Designing a minibinder against a bacterial dehydratase

A phenylalanine, set in a loop among isoleucine, cysteine and polar neighbours, stands out at the binding site on this 3-hydroxyacyl-ACP dehydratase from Bacteroidota. A 72-residue minibinder was mutated against the site, with each variant built on and compared with the template, the best design so far. All structures and binding outcomes here were predicted by computer, and none was measured.

Target sequence: MGILDLVIAEGGALKQFIPQRNPIIMVERLHLAEGGKTISSLTIMPDNIFCKDGFLEEPGLIENIAQTAALGVGYAYSNQSKNVPTGYIGAIQKLTIHKLPKSNSVICTEVNVEHEVFNTTLINGKISCEGEILVECSMKIFLDEKK

Starting binder: MKYNVKDVYRIILHNKDGKEYKIKAFDKDGKLLFEIKAKDEEDFRRKIRELLEELRKAGKSFRDLEILVVIN

Computed backbone of the complex, before any changes:
Amino acid sequence: MGILDLVIAEGGALKQFIPQRNPIIMVERLHLAEGGKTISSLTIMPDNIFCKDGFLEEPGLIENIAQTAALGVGYAYSNQSKNVPTGYIGAIQKLTIHKLPKSNSVICTEVNVEHEVFNTTLINGKISCEGEILVECSMKIFLDEKK
Amino acid sequence: MKYNVKDVYRIILHNKDGKEYKIKAFDKDGKLLFEIKAKDEEDFRRKIRELLEELRKAGKSFRDLEILVVIN
Repeated sequence: MGILDLVIAEGGALKQFIPQRNPIIMVERLHLAEGGKTISSLTIMPDNIFCKDGFLEEPGLIENIAQTAALGVGYAYSNQSKNVPTGYIGAIQKLTIHKLPKSNSVICTEVNVEHEVFNTTLINGKISCEGEILVECSMKIFLDEKK
Repeated sequence: MKYNVKDVYRIILHNKDGKEYKIKAFDKDGKLLFEIKAKDEEDFRRKIRELLEELRKAGKSFRDLEILVVIN
């Protein structure tokens, strides 16, 4: 039984955890959110705004990772009855793209928090498809919270 | 060329559940370069794709940009 068989929240239910909406939401299902680890998945539709020539391109990958990180924070805050973040900014520290994922495939994104300092969270993200790691990223996330 | 993207450093995509669709582009100093309003989701999708294409034509690397803050 794989991690993707357990779905904590999906589709419209994700609106309660992150501020992004169509067409810029880049996460579809939440599978795990605990201990600084978040796992999400996304079916890459051919009409995704960040798809070009049948592939999800770099801005879509960056957003998928950033939104997976935000999803983990929003889920945790919701469980603590805290206001979820209303926005965020992602700044790339390191990005390695081994292969762009094809449209119509399902990507699995794992984010791990490395450090939290003040309003900044350093995360490592990995995107895989069918067990193959396609993208590795280190990113700073700056969260904007409602008071 | 539809948008002058030469100095673009940060792009903010603002989407409020069908009520407001906006793109704001800023330079490194936080100066607003241009703002794009869209009337609906389909128009927003088209305008985002146009902006991304202009960035590609200008040779801008997406890893050197701060793309996507969503304010609801």

Initially, binder helix 1 lay against the target loops carrying P23, I24, I49 and F50. Binder strand 1 reached target N22 and I24, the loop with binder F62 and R63 met target E58 and P59, and binder strand 4 touched target Q20, I24, E63 and I89.

Variant 1. V69->A left predicted affinity about the same. In strand 4, the valine had packed against target I89, whereas the alanine lay against target Q20 and I24 and made a backbone hydrogen bond to E63. The gains and losses may have cancelled, and the template was kept.

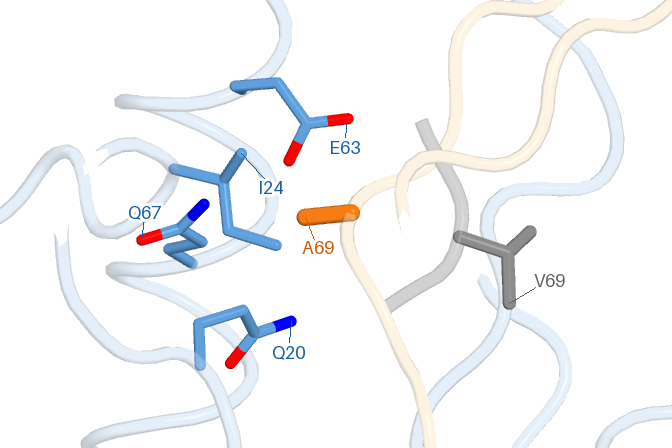
V69->A near target Q20, I24, E63 and Q67, with the old binder overlaid on the new pose; close-ups show old side chains gray, new ones orange and target residues blue. In every panel, a dashed line is a polar contact in that particular model; some don't hold up in repeat predictions, and the text doesn't count them.

Variant 2. The predicted effect of D29->N was neutral. Neither residue in this binder loop made steady contact with the target, which probably explains why removing the charge mattered little. The template stood.

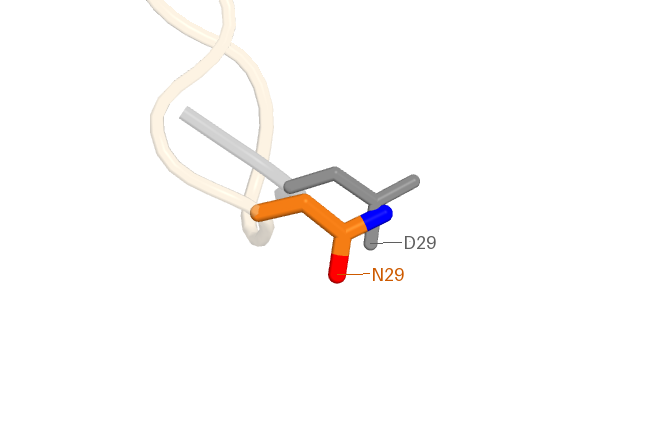
D29->N, with no target residue close enough to draw.

Variant 3. E41->Q was expected to reduce affinity and was dropped. Glutamine packed against target N22 and P23 from helix 1, just as glutamate had, so the contacts did not explain the loss. The two are similar in shape, which points tentatively to the negative charge.

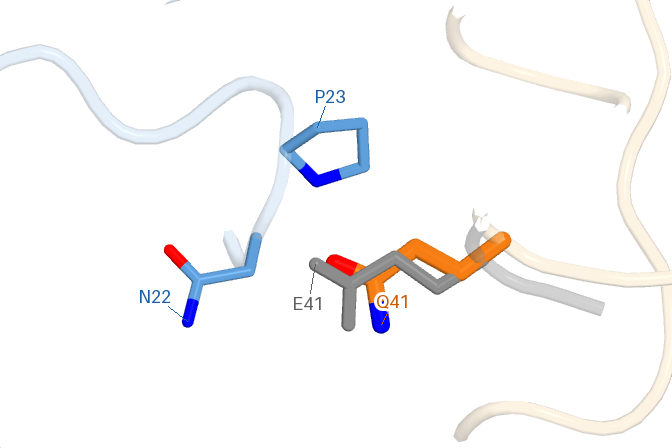
E41->Q beside target N22 and P23.

Variant 4. For E41->T, the predicted effect was negative. The shorter, branched threonine kept target P23 but lost N22, and new packing between binder R49 and target I49 evidently did not compensate. Glutamate stayed.

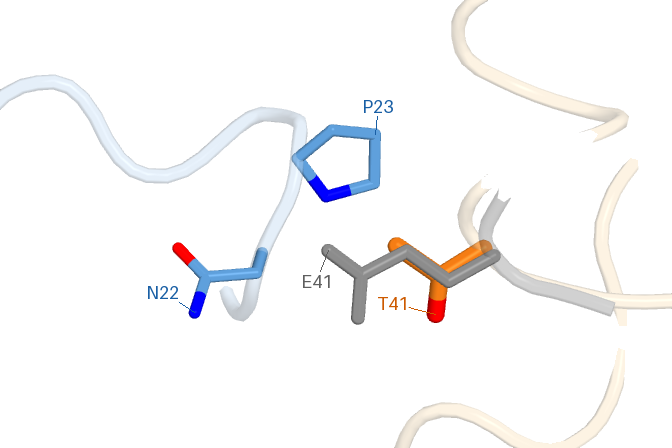
E41->T with target N22 and P23.

Variant 5. L68->M made no appreciable difference to predicted binding. The strand 4 leucine had rested on target E63, while the more flexible methionine only grazed target Y88 and I89. Binder R63 also lost its backbone hydrogen bond to target E58. Neither lost contact seemed essential, and the template was unchanged.

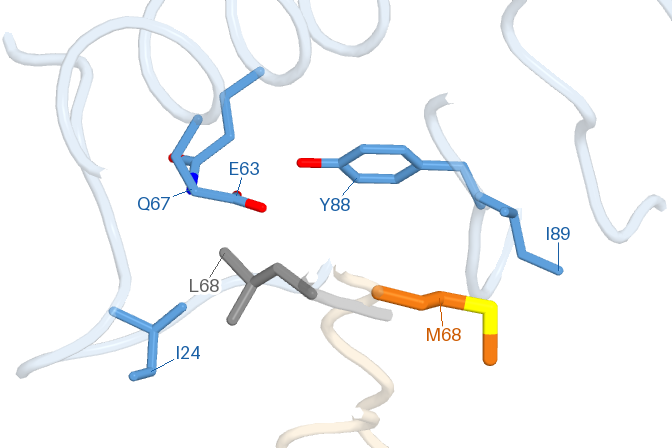
L68->M among target I24, E63, Q67, Y88 and I89.

Variant 6. E41->S was expected to reduce affinity. Serine scarcely reached target N22 and P23. Elsewhere, binder R49 traded a hydrogen bond to the target's D47 backbone for one to C51, binder L68 gained target Y88, and binder R56 stopped packing on target K52. Glutamine, threonine and serine all lacked glutamate's charge, a plausible common cause, so E41 was retained.

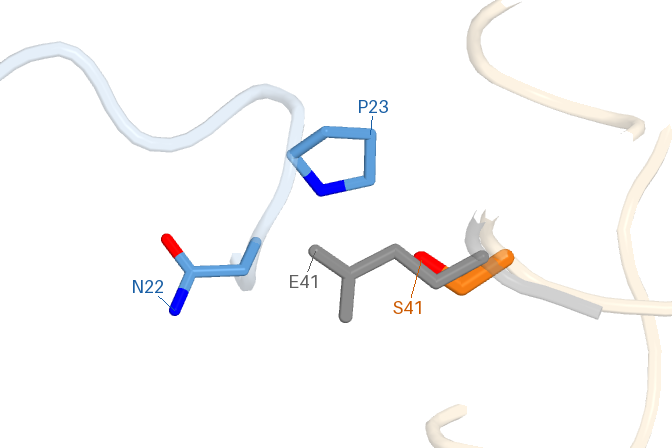
E41->S next to target N22 and P23.

Variant 7. The predicted effect of I71->A was positive, and this variant became the template. The strand 4 isoleucine had only brushed target T86 and G87, but alanine packed against target P19 and Q20. Binder L13 gained target F50, binder N15 gained target I24, and binder R49 switched a hydrogen bond from the target's D47 backbone to C51. Binder F62 and R63 gave up some contact with target E58. Removing bulk probably let the binder settle differently against the loops.

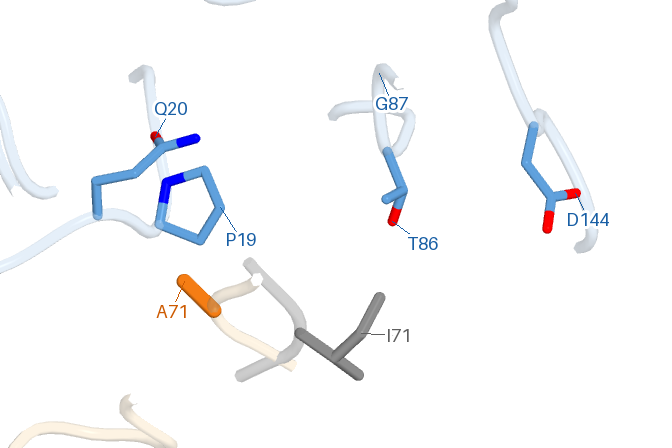
I71->A with target P19, Q20, T86, G87 and D144.

Variant 8. G18->E had a negative predicted effect and was not kept. The loop glycine had hardly touched target R21, and glutamate packed against it without forming a salt bridge. Binder R49 regained the target's D47 backbone, but binder N15 lost target I24. The loop may have needed glycine's backbone freedom more than it needed an opposite charge facing the arginine.

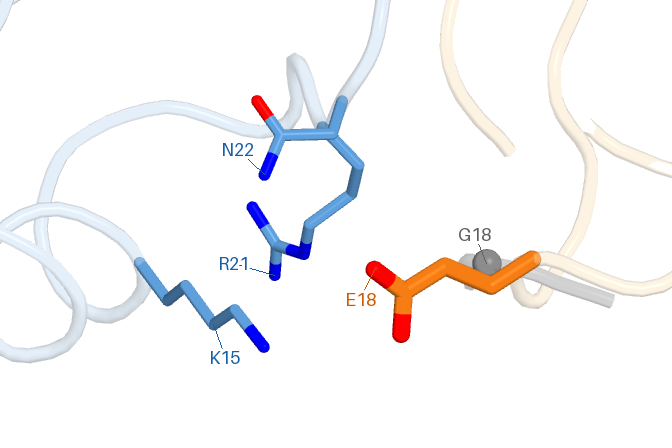
G18->E near target K15, R21 and N22.

Variant 9. I67->V was expected to reduce affinity. From strand 4, isoleucine had packed against target F50 and P59; valine, one carbon shorter, left both and merely skimmed target E63, Y88, I89 and G90. Binder L13 lost target F50, binder N15 lost target I24, and binder R45 lost a salt bridge to target D47. New contacts from binder R49, S61 and E66 did not make up for this. The isoleucine, which apparently helped anchor the pose, stayed.

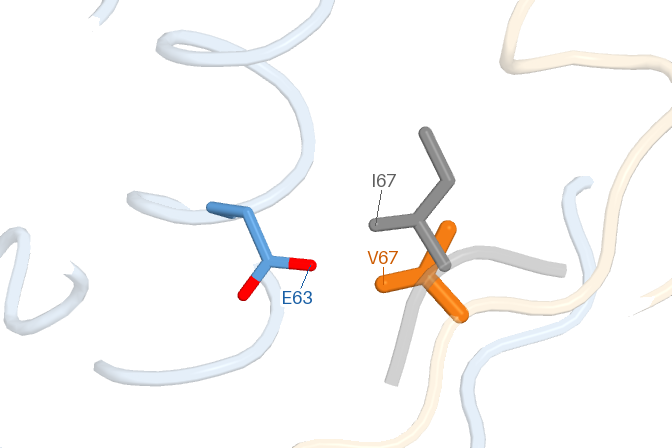
I67->V near target E63, with the old binder overlaid on the new pose.

Variant 10. With V69->I, the predicted effect was negative. Valine in the current template packed against target I24 and E63, and isoleucine added Q20. However, binder L13 and I67 both lost target F50, suggesting that the extra bulk pushed the binder off a more valuable contact. The mutation was discarded.

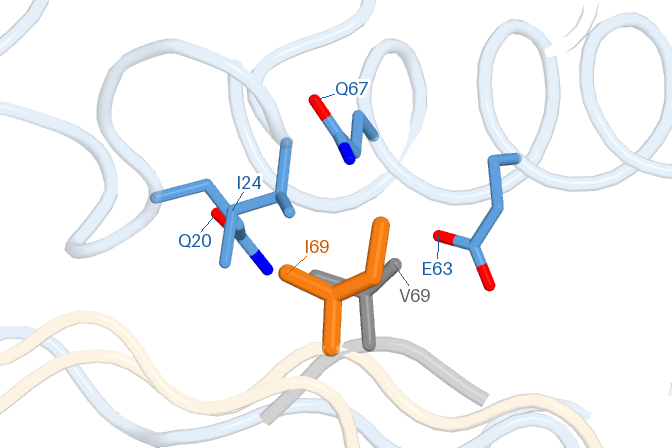
V69->I among target Q20, I24, E63 and Q67.

Variant 11. Predicted affinity was essentially unchanged by R63->K. The loop arginine had formed a salt bridge with target E58 and packed on L95, whereas lysine only just reached E58. Binder R49 also swapped the target's C51 backbone for D47. The salt bridge seemed dispensable, at least with a positive charge still present, and the template kept arginine.

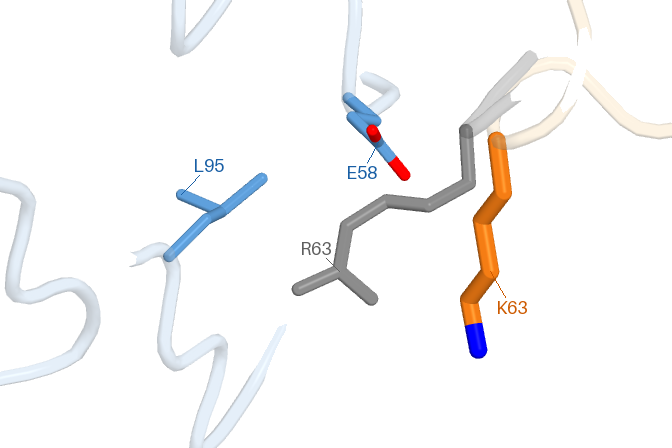
R63->K with target E58 and L95.

Variant 12. N15->L was expected to enhance affinity and was carried forward. The strand 1 asparagine had packed against target I24; leucine kept that contact and added target R21. A nonpolar side chain probably suited both the isoleucine and the arginine's hydrocarbon stem, without the cost of burying a polar amide.

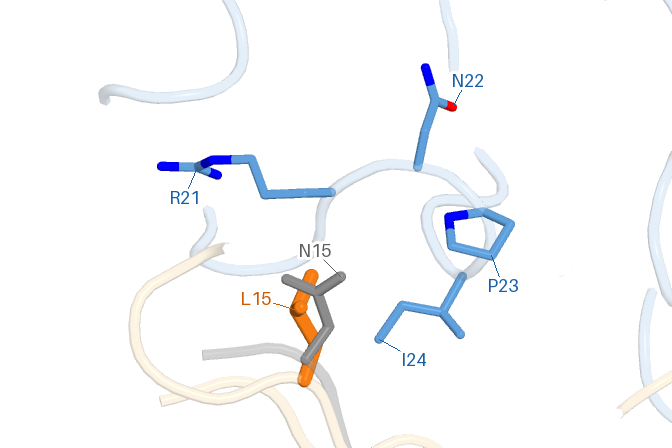
N15->L against target R21, N22, P23 and I24.

Variant 13. L15->M was neutral in its predicted effect. Methionine packed against the same target residues, R21 and I24, consistent with a preference for hydrophobic character over one exact shape. Leucine remained in the template.

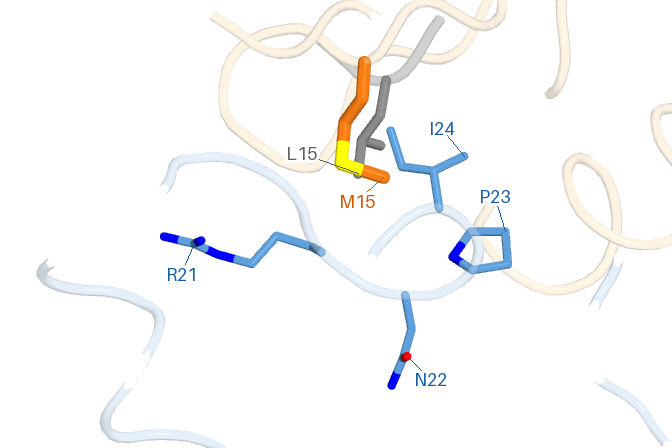
L15->M against target R21, N22, P23 and I24.

Variant 14. A71->V gave a negative predicted effect and was set aside. Valine still packed against target P19 and Q20, but binder L15 lost target I24. With isoleucine and valine both faring worse than alanine, the position appeared to have little room for a branched side chain.

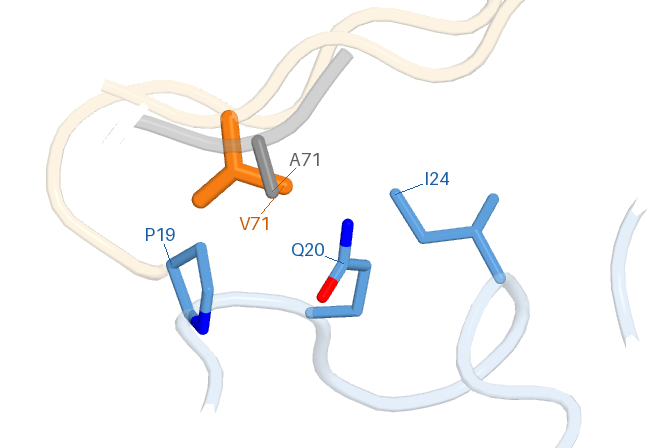
A71->V with target P19, Q20 and I24.

Variant 15. V69->A, now on the template carrying N15->L + I71->A, was expected to enhance affinity and was adopted. Alanine preserved valine's packing on target I24 and E63 and its backbone hydrogen bond to E63, and added a backbone hydrogen bond to target Q20. Binder L15 lost target I24, so that contact alone probably did not explain variant 14. The smaller residue may have let strand 4 approach more closely. The same mutation had been neutral in variant 1, so its value apparently depended on one or both intervening changes.

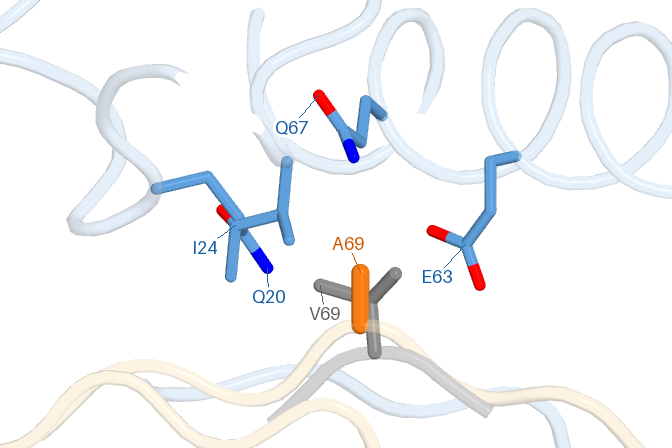
V69->A among target Q20, I24, E63 and Q67.

Variant 16. L68->I had no clear effect on predicted affinity. Leucine had lightly touched target E63 and I89, and isoleucine was similarly marginal against E63 and Y88. Binder R49 lost its packing on target I49. Position 68 seemed tolerant of similar hydrophobic residues, and the template was left as it was.

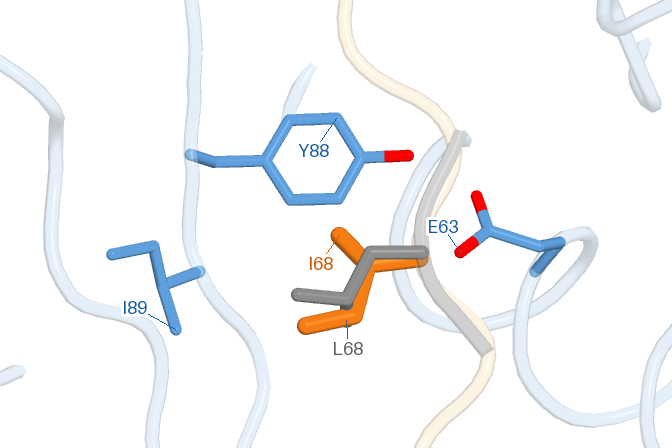
L68->I near target E63, Y88 and I89.

The best design overall was variant 15, carrying N15->L + V69->A + I71->A. Its predicted binding was far better than that of the starting binder, and its interface was modelled with confidence.

Final binder: MKYNVKDVYRIILHLKDGKEYKIKAFDKDGKLLFEIKAKDEEDFRRKIRELLEELRKAGKSFRDLEILAVAN

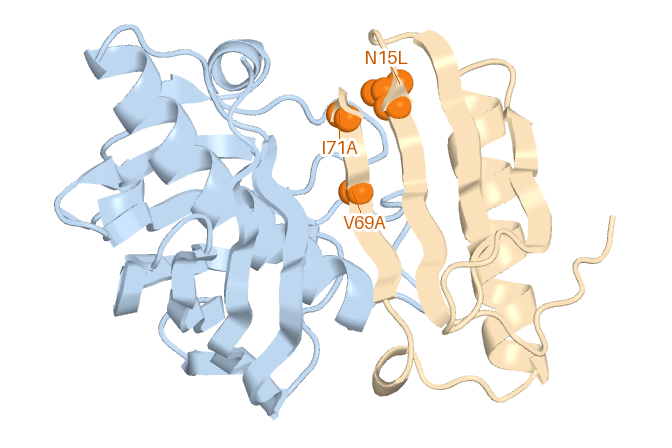
The final complex, with the target pale blue, the binder pale orange and side chains that differ from the start as orange spheres.

For this target, the predictions favored hydrophobic cover over I24, I49, F50 and P59, supplied by binder L13, F44, I48, L52, F62 and I67. Binder R45 and R49 hydrogen-bonded to the backbone of the target's D47 loop, while binder R45, E53 and R56 formed salt bridges with target D47, K52 and E57, respectively. Of these binder positions only 67 was varied, so the others' importance is inferred from the models.

Among the tested positions, the predictions favored alanine at binder 69 and 71, close against target P19, Q20, I24 and E63. They also favored leucine or methionine at 15 beside target R21, glutamate at 41 over target N22 and P23, isoleucine at 67 and glycine at 18. Positions 29, 63 and 68 tolerated conservative changes. The changes to avoid, on these predictions, were added bulk at 69 or 71, a neutral residue at 41, glutamate at 18 and a shorter side chain at 67.